Side-chain substitutions in a nanobody against a bacterial thioredoxin-like protein

A histidine on a helix marked the site studied here, on a bacterial thioredoxin-like fold domain-containing protein. Leucines, an isoleucine and an arginine shared its helix, and a short loop led on to a neighbouring strand. All structures and outcomes were computed rather than measured, with changes in binding judged by how a structure prediction model scored each variant's interface.

Target sequence: MKIQIVSPEKDAVFQTVLRSVLLAIHELQIDATVDEITKLEEVTGFPVTTYPAVYIDSKLQCEGHSLTLTDAKHFIRKALQMKNGDQNE

Starting nanobody: EVQLVESGGGLVQAGESLRLSCAASGSLSSVLLAGWYRQPPGKQREGVAAIFADGEPAYAESVKGRFAISKANAKNTVYLQMNSLRPEDTAVYYCKVYTDRGTYWGQGTQVTVSS

The predicted pose of the binder on its target:
Amino acid sequence: MKIQIVSPEKDAVFQTVLRSVLLAIHELQIDATVDEITKLEEVTGFPVTTYPAVYIDSKLQCEGHSLTLTDAKHFIRKALQMKNGDQNE
Amino acid sequence: EVQLVESGGGLVQAGESLRLSCAASGSLSSVLLAGWYRQPPGKQREGVAAIFADGEPAYAESVKGRFAISKANAKNTVYLQMNSLRPEDTAVYYCKVYTDRGTYWGQGTQVTVSS
Repeated sequence: MKIQIVSPEKDAVFQTVLRSVLLAIHELQIDATVDEITKLEEVTGFPVTTYPAVYIDSKLQCEGHSLTLTDAKHFIRKALQMKNGDQNE
Repeated sequence: EVQLVESGGGLVQAGESLRLSCAASGSLSSVLLAGWYRQPPGKQREGVAAIFADGEPAYAESVKGRFAISKANAKNTVYLQMNSLRPEDTAVYYCKVYTDRGTYWGQGTQVTVSS
């Protein structure tokens, strides 16, 4: 699983999102790579215009606000279901 | 590439303390999160404690106030101080780190707490 957190600034909201994601993968016991995308030339390669944005396996999960531990776990669990081929839609 | 070696496990009486160490073969400065897990006999492995790159800790509810996680970047080591041990803390304890290049596990160290 690859998780990307995209933001041009490492502000307090970015840090809260990063901590929620890291703690979520810890509690769910997920082997994942977490990538902080904060260099301007890399950030502009993403289509989002509000930050921070969270991508899991190249799919946008949320943008433009803080993220709770509960929400981070929800997005990660959903991504695991889709990766396991449980896709009825 | 990071290799992790846990140490400090053993047999103790209820109410006693142990300190676990997790020595890394690489720099901990690239680590986003380091954590401890435990697997009680016949049970699922569970998270115990984590420490973020900036040194802020997080704990499972069952160990808050009794366990303390810390790290010493100069020694490339993560510690778990376990106080007021109970028989239900008996488990194999594993260290795990999350880096920008992947996740790495230690081999585990046995902790046994007798009543």

Residues were numbered sequentially along each chain, not by an antibody scheme. In the starting model, the nanobody's framework and CDR loops surrounded target His26, with CDR2 reaching target Arg19 and CDR3 reaching target Asp31. Every substitution was made in the nanobody, on the running best, against which the new design was then compared.

1. Gly35 to Asp, in CDR1, was inferior by the score. The glycine had only grazed target His26, and the variant could not be placed on the target with confidence. There was probably little room for a side chain here, particularly a charged one.

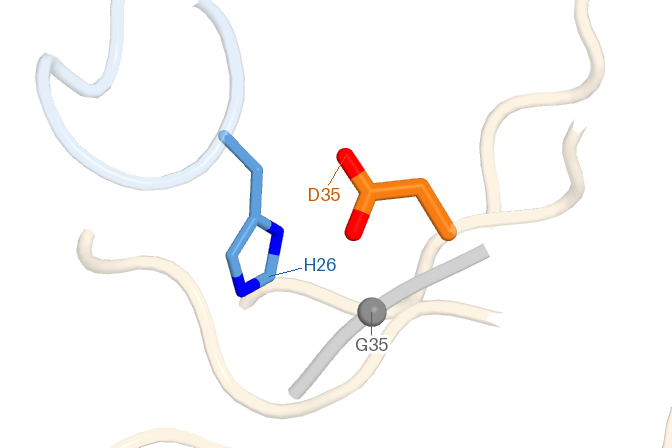
Gly35 to Asp near target His26, with the old side chain in gray, the new one in orange and target residues in blue, as in all close-ups. Dashes in these pictures mark polar contacts in a single prediction; the description keeps to bonds found in a majority of the models.

2. Changing Tyr98 to Phe, in CDR3, gave an inferior design. The tyrosine had hydrogen-bonded to the backbone of target Ile25 and Ile30 and rested against Ile25 and His26. No reliable complex emerged with phenylalanine, suggesting that a ring this bulky needed its hydroxyl to anchor it beside the polar backbone.

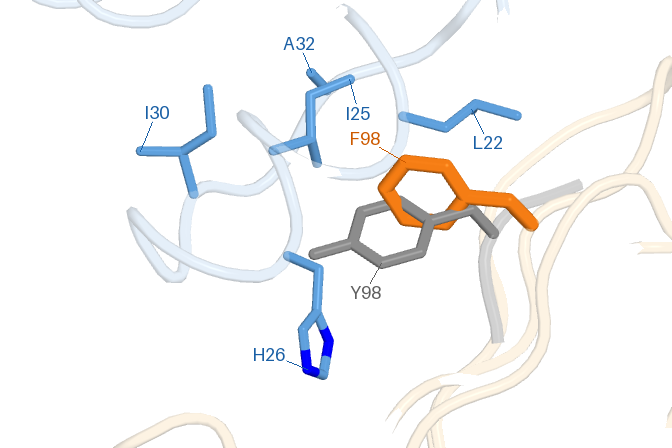
Tyr98 to Phe among target Leu22, Ile25, His26, Ile30 and Ala32.

3. Phe52 to Arg, in CDR2, proved inferior by the score. The phenyl ring had lain against target Arg19 and Leu22, whereas the variant's binding geometry was uncertain. Arginine presumably lost that close nonpolar fit, and it also brought a positive charge toward the target's own.

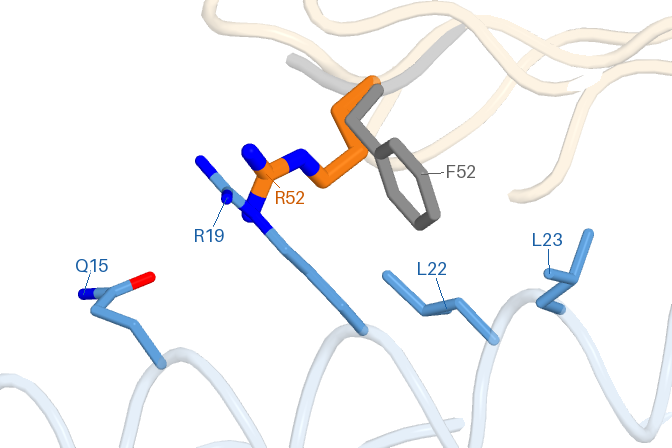
Phe52 to Arg, laid onto the earlier pose, with target Gln15, Arg19, Leu22 and Leu23.

4. With Leu33 to Pro, in CDR1, the score was inferior. Leucine had packed against target Leu22 and His26, and the model found no dependable arrangement without it. Proline probably could not fill the same space and may have distorted the local backbone.

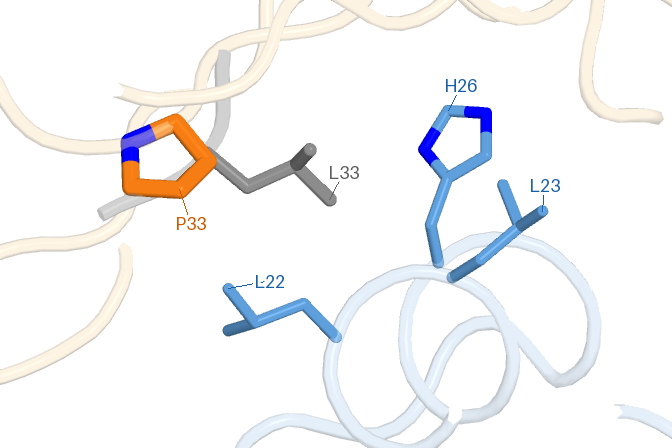
Leu33 to Pro, laid onto the earlier pose, with target Leu22, Leu23 and His26.

5. Ala58 to Phe, in CDR2, together with Tyr98 to Met, left the score about level. Phe58 met target Leu23, as alanine had. Met98 gave up the tyrosine's hydrogen bonds and His26 contact, lying instead against target Leu22 and Ile25. Nanobody Leu32 lost its contact with target Val34, while nanobody Lys96 lost its salt bridge, and Thr103 its packing, with target Asp31. New nonpolar contact may have offset these losses, but neither substitution was carried forward.

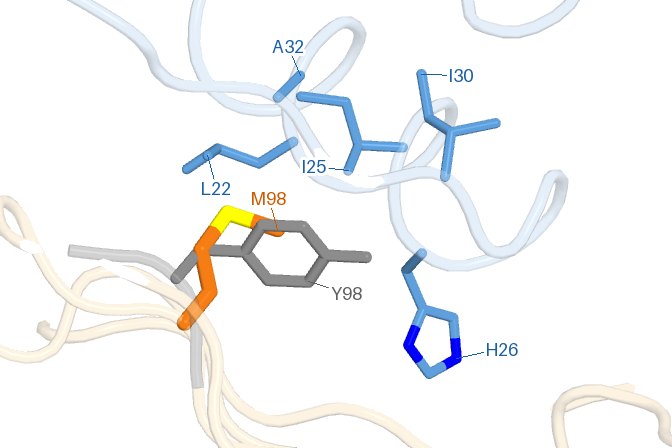
Tyr98 to Met among target Leu22, Ile25, His26, Ile30 and Ala32.

6. Leu33 to Tyr was inferior to the running best, which was still the starting design. The leucine's contacts with target Leu22 and His26 gave way to an unresolved docking. Taken with the proline result, this suggested a space suited to leucine's size and shape.

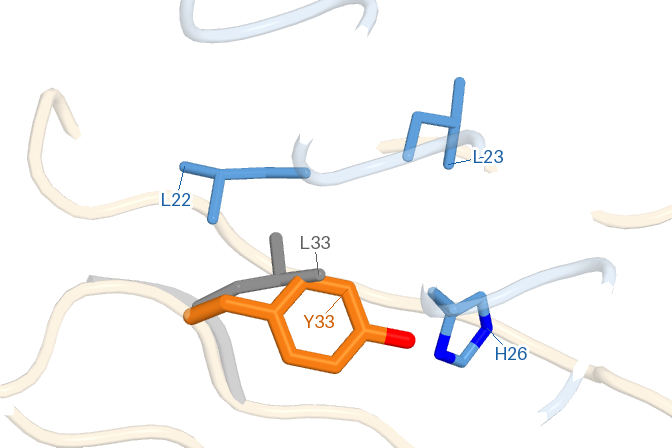
Leu33 to Tyr, laid onto the earlier pose, with target Leu22, Leu23 and His26.

7. Gly102 to Pro, in CDR3, was far superior by the score and became the running best. Proline sat against target Thr33, which glycine had merely brushed, and nanobody Thr99 and Asp100 both gained backbone-to-backbone hydrogen bonds with target Val34. Proline restricts backbone rotation, so it plausibly held the loop in a shape that could pair with the target's strand.

The gain came despite Asp100 approaching the like-charged target Asp35. Nanobody Tyr37 and Lys96 also lost hydrogen bonds to the backbone of target His26 and Ile30, respectively, and nanobody Ala58 eased away from target Leu23.

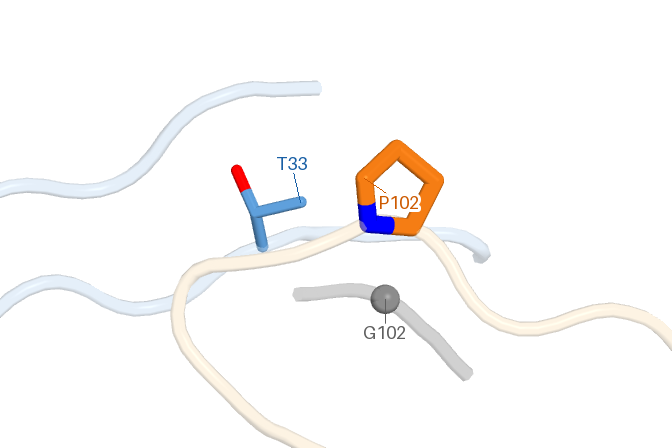
Gly102 to Pro beside target Thr33.

8. Combining Phe52 to Tyr with Pro102 to Ser gave a far inferior score. Phe52 had by now covered target Arg19, Leu22 and Leu23, and Pro102 had rested on target Thr33. The variant had no trustworthy placement. A hydroxyl in a nonpolar patch, a loosened CDR3, or both could have been responsible.

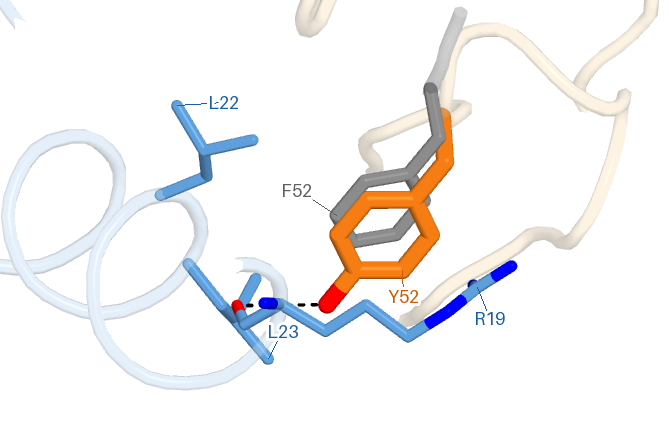
Phe52 to Tyr with target Arg19, Leu22 and Leu23.

9. Leu33 to Tyr with Gly35 to Leu was far inferior by the score. Both added bulk near target His26, which Leu33 had packed against and Gly35 had skimmed, and no convincing complex was predicted. Crowding was a likely cause, although the tyrosine had already been unfavorable alone and the share due to Leu35 was unknown.

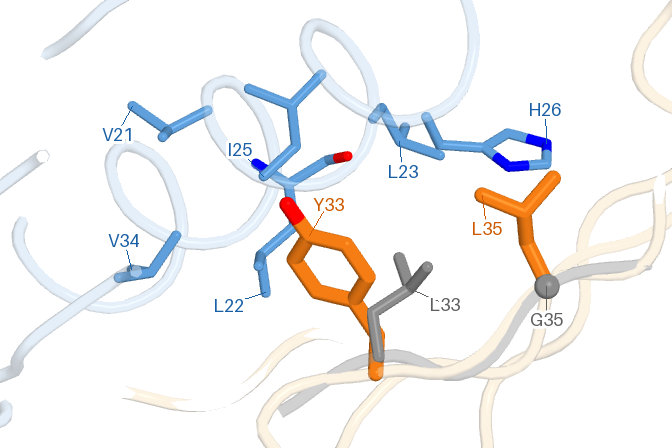
Leu33 to Tyr and Gly35 to Leu, laid onto the earlier pose, with target Val21, Leu22, Leu23, Ile25, His26 and Val34.

10. Asp54 to Trp, in CDR2, was superior by the score and joined Pro102 in the running best. Asp54 had formed a salt bridge with target Arg19 at the start, but no longer made any consistent contact. Tryptophan spread across target Gln15, Leu18, Arg19 and Leu22. Its broad ring probably helped by burying the leucines and the nonpolar stems of the other two side chains.

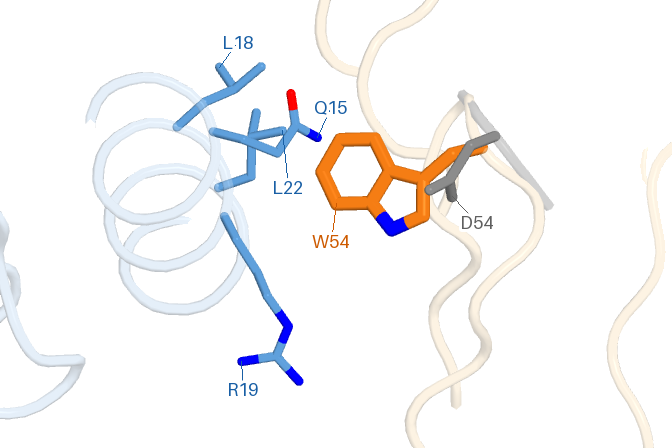
Asp54 to Trp with target Gln15, Leu18, Arg19 and Leu22.

11. For Tyr98 to Ala, the score was far inferior. The tyrosine's hydrogen bonds to the backbone of target Ile25 and Ile30 and its packing on Ile25 were removed, and the predicted complex became unreliable. A methyl group was probably too small to offer anything in exchange.

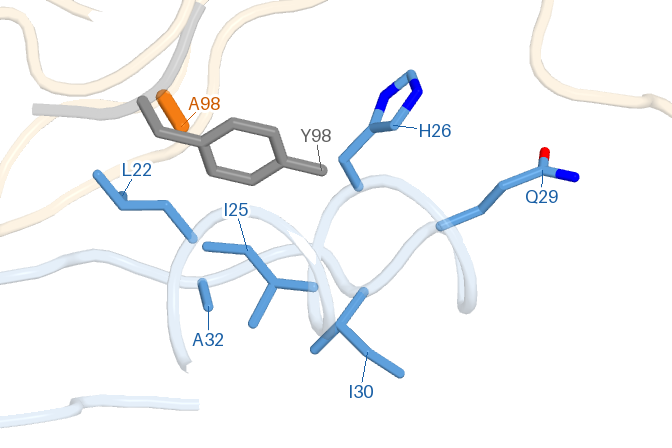
Tyr98 to Ala, laid onto the earlier pose, with target Leu22, Ile25, His26, Gln29, Ile30 and Ala32.

12. Ala58 to Val together with Tyr98 to Val was superior by the score, and both entered the running best. Val58 only skirted target Arg19 and Leu23, much as alanine had skirted Leu23. Val98 lacked the tyrosine's hydrogen bonds but nestled among target Leu22, Ile25 and Val34, while nanobody Leu33 lost contact with target His26. A compact branched side chain seemed to suit this hydrophobic patch between helix and strand, though neither valine was tested alone.

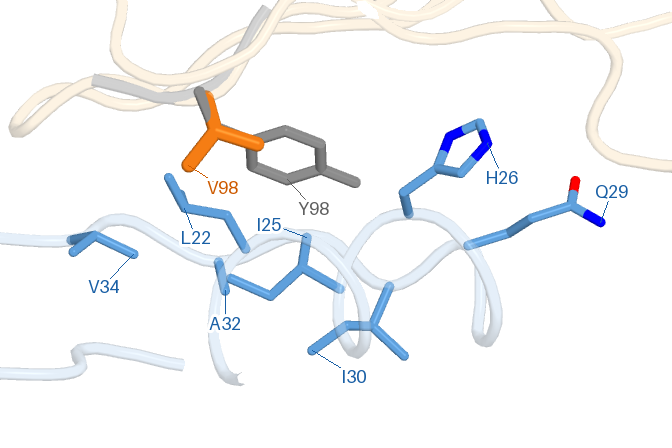
Tyr98 to Val among target Leu22, Ile25, His26, Gln29, Ile30, Ala32 and Val34.

13. Phe52 to Trp produced a far inferior design. Phenylalanine had fitted against target Arg19, Leu22 and Leu23, but with the larger ring the model settled on no credible orientation. Aromatic character alone was apparently insufficient, and ring size probably mattered too.

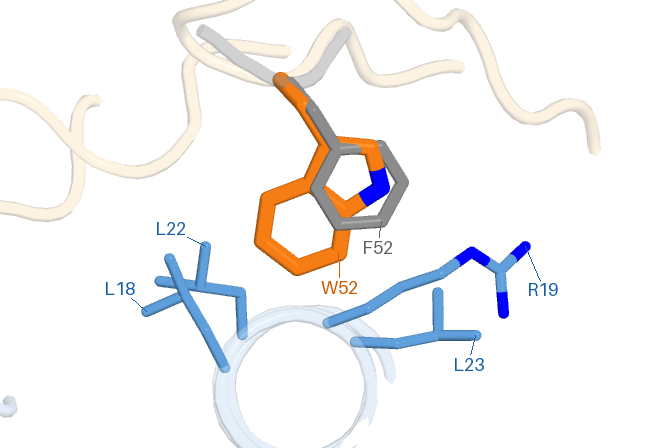
Phe52 to Trp, laid onto the earlier pose, with target Leu18, Arg19, Leu22 and Leu23.

14. Glu56 to Tyr, in CDR2, with Asp100 to Ser, in CDR3, was far inferior by the score. Glu56 had formed a salt bridge with target Arg19. Asp100 had paired with the backbone of target Val34 and lain against target Asp35. Serine removed that like-charge pairing, yet the variant could not be docked reliably. Loss of the salt bridge was a plausible cause, but the two effects were not separated.

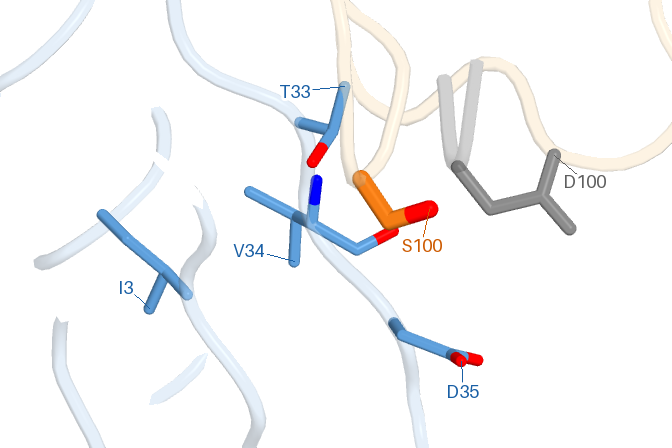
Asp100 to Ser, laid onto the earlier pose, with target Ile3, Thr33, Val34 and Asp35.

15. Arg101 to Leu, in CDR3, left the score essentially unchanged and was not retained. Both side chains made only glancing contact with target Thr33, which suggested that charge mattered little at this peripheral position.

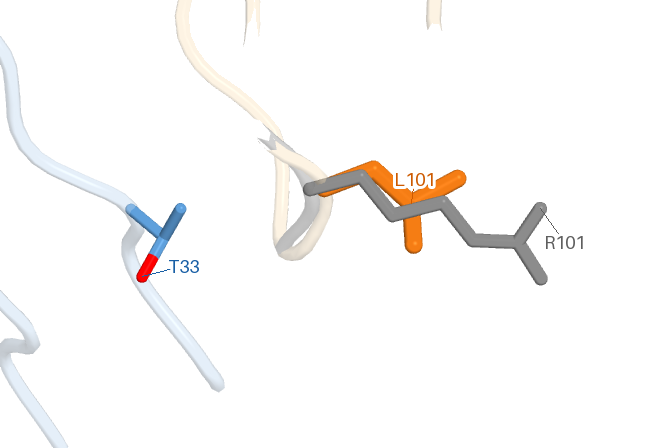
Arg101 to Leu near target Thr33.

16. Glu56 to Arg was far inferior by the score. It replaced the acidic partner of target Arg19 with a like charge, and the binding geometry became uncertain. As a lone substitution, it supported the inference that the salt bridge helped position CDR2, although repulsion may have added to the loss.

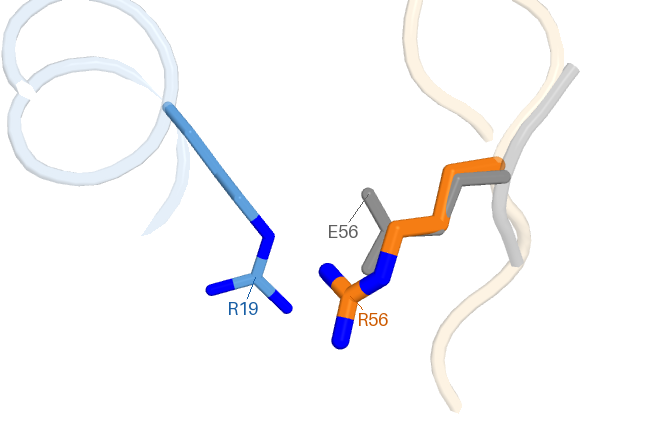
Glu56 to Arg, laid onto the earlier pose, with target Arg19.

17. Pairing Glu56 to Ser with Thr99 to Arg, in CDR3, gave a far inferior score. Serine could not preserve the salt bridge to target Arg19, and arginine replaced a residue whose backbone had bonded to target Val34. No dependable complex was predicted. Every design lacking Glu56 had now fared poorly, but disturbed strand pairing could also have contributed here.

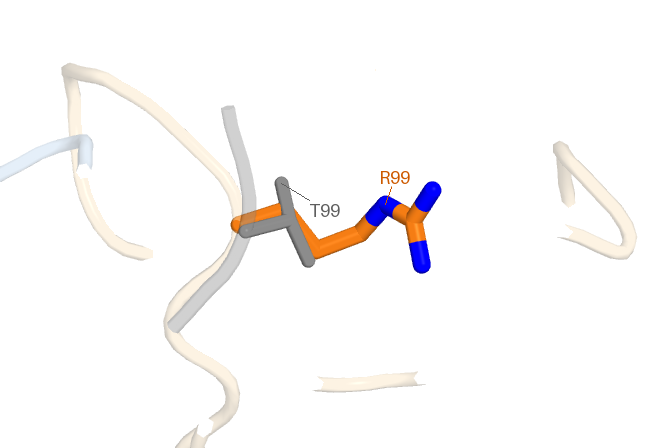
Thr99 to Arg, laid onto the earlier pose, with no target residue close enough to be drawn.

18. Thr103 to Ser, in CDR3, was about equivalent by the score and was not kept. Thr103 had hydrogen-bonded to target Asp31 in the starting design but now scarcely reached it, and the same held for serine. Removing a methyl group apparently cost little there.

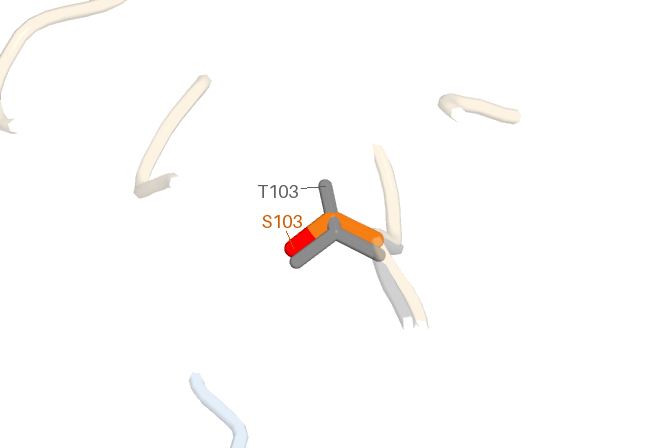
Thr103 to Ser, with no target residue close enough to be drawn.

The best design overall was design 12, carrying Asp54 to Trp, Ala58 to Val, Tyr98 to Val and Gly102 to Pro. It was far superior to the start by the score, and its interface was predicted with confidence.

Final nanobody: EVQLVESGGGLVQAGESLRLSCAASGSLSSVLLAGWYRQPPGKQREGVAAIFAWGEPVYAESVKGRFAISKANAKNTVYLQMNSLRPEDTAVYYCKVVTDRPTYWGQGTQVTVSS

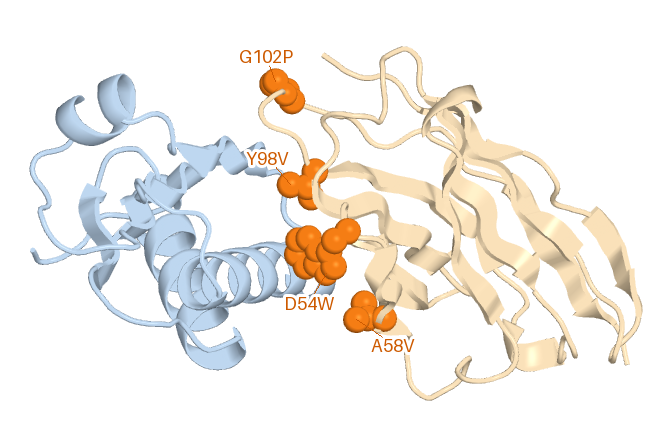
The final complex, with the target in pale blue, the nanobody in pale orange and side chains that differ from the start as orange spheres.

The predictions favored a binder that covered the nonpolar face of the target's helix and paired with the adjacent strand. Around target Leu22, this meant leucines at nanobody positions 32 and 33, phenylalanine at 52, a broad tryptophan ring at 54 and a compact hydrophobe at 98, where valine was favored in combination with Val58. Along the strand, proline at nanobody position 102 appeared to support backbone bonds from positions 99 and 100 to target Val34.

Polar contacts bordered this core, with an acid at nanobody position 56 facing target Arg19. Nanobody Tyr37, Arg45 and Lys96 met target His26, Gln29 and Asp31, respectively, and Ala50 lay against His26, although these four positions were never varied. Nanobody positions 101 and 103 tolerated the changes tried. The predictions argued against replacing Leu33, Phe52 or Glu56, adding bulk or charge at Gly35, and leaving position 98 with either a bare methyl group or a phenyl ring without its hydroxyl.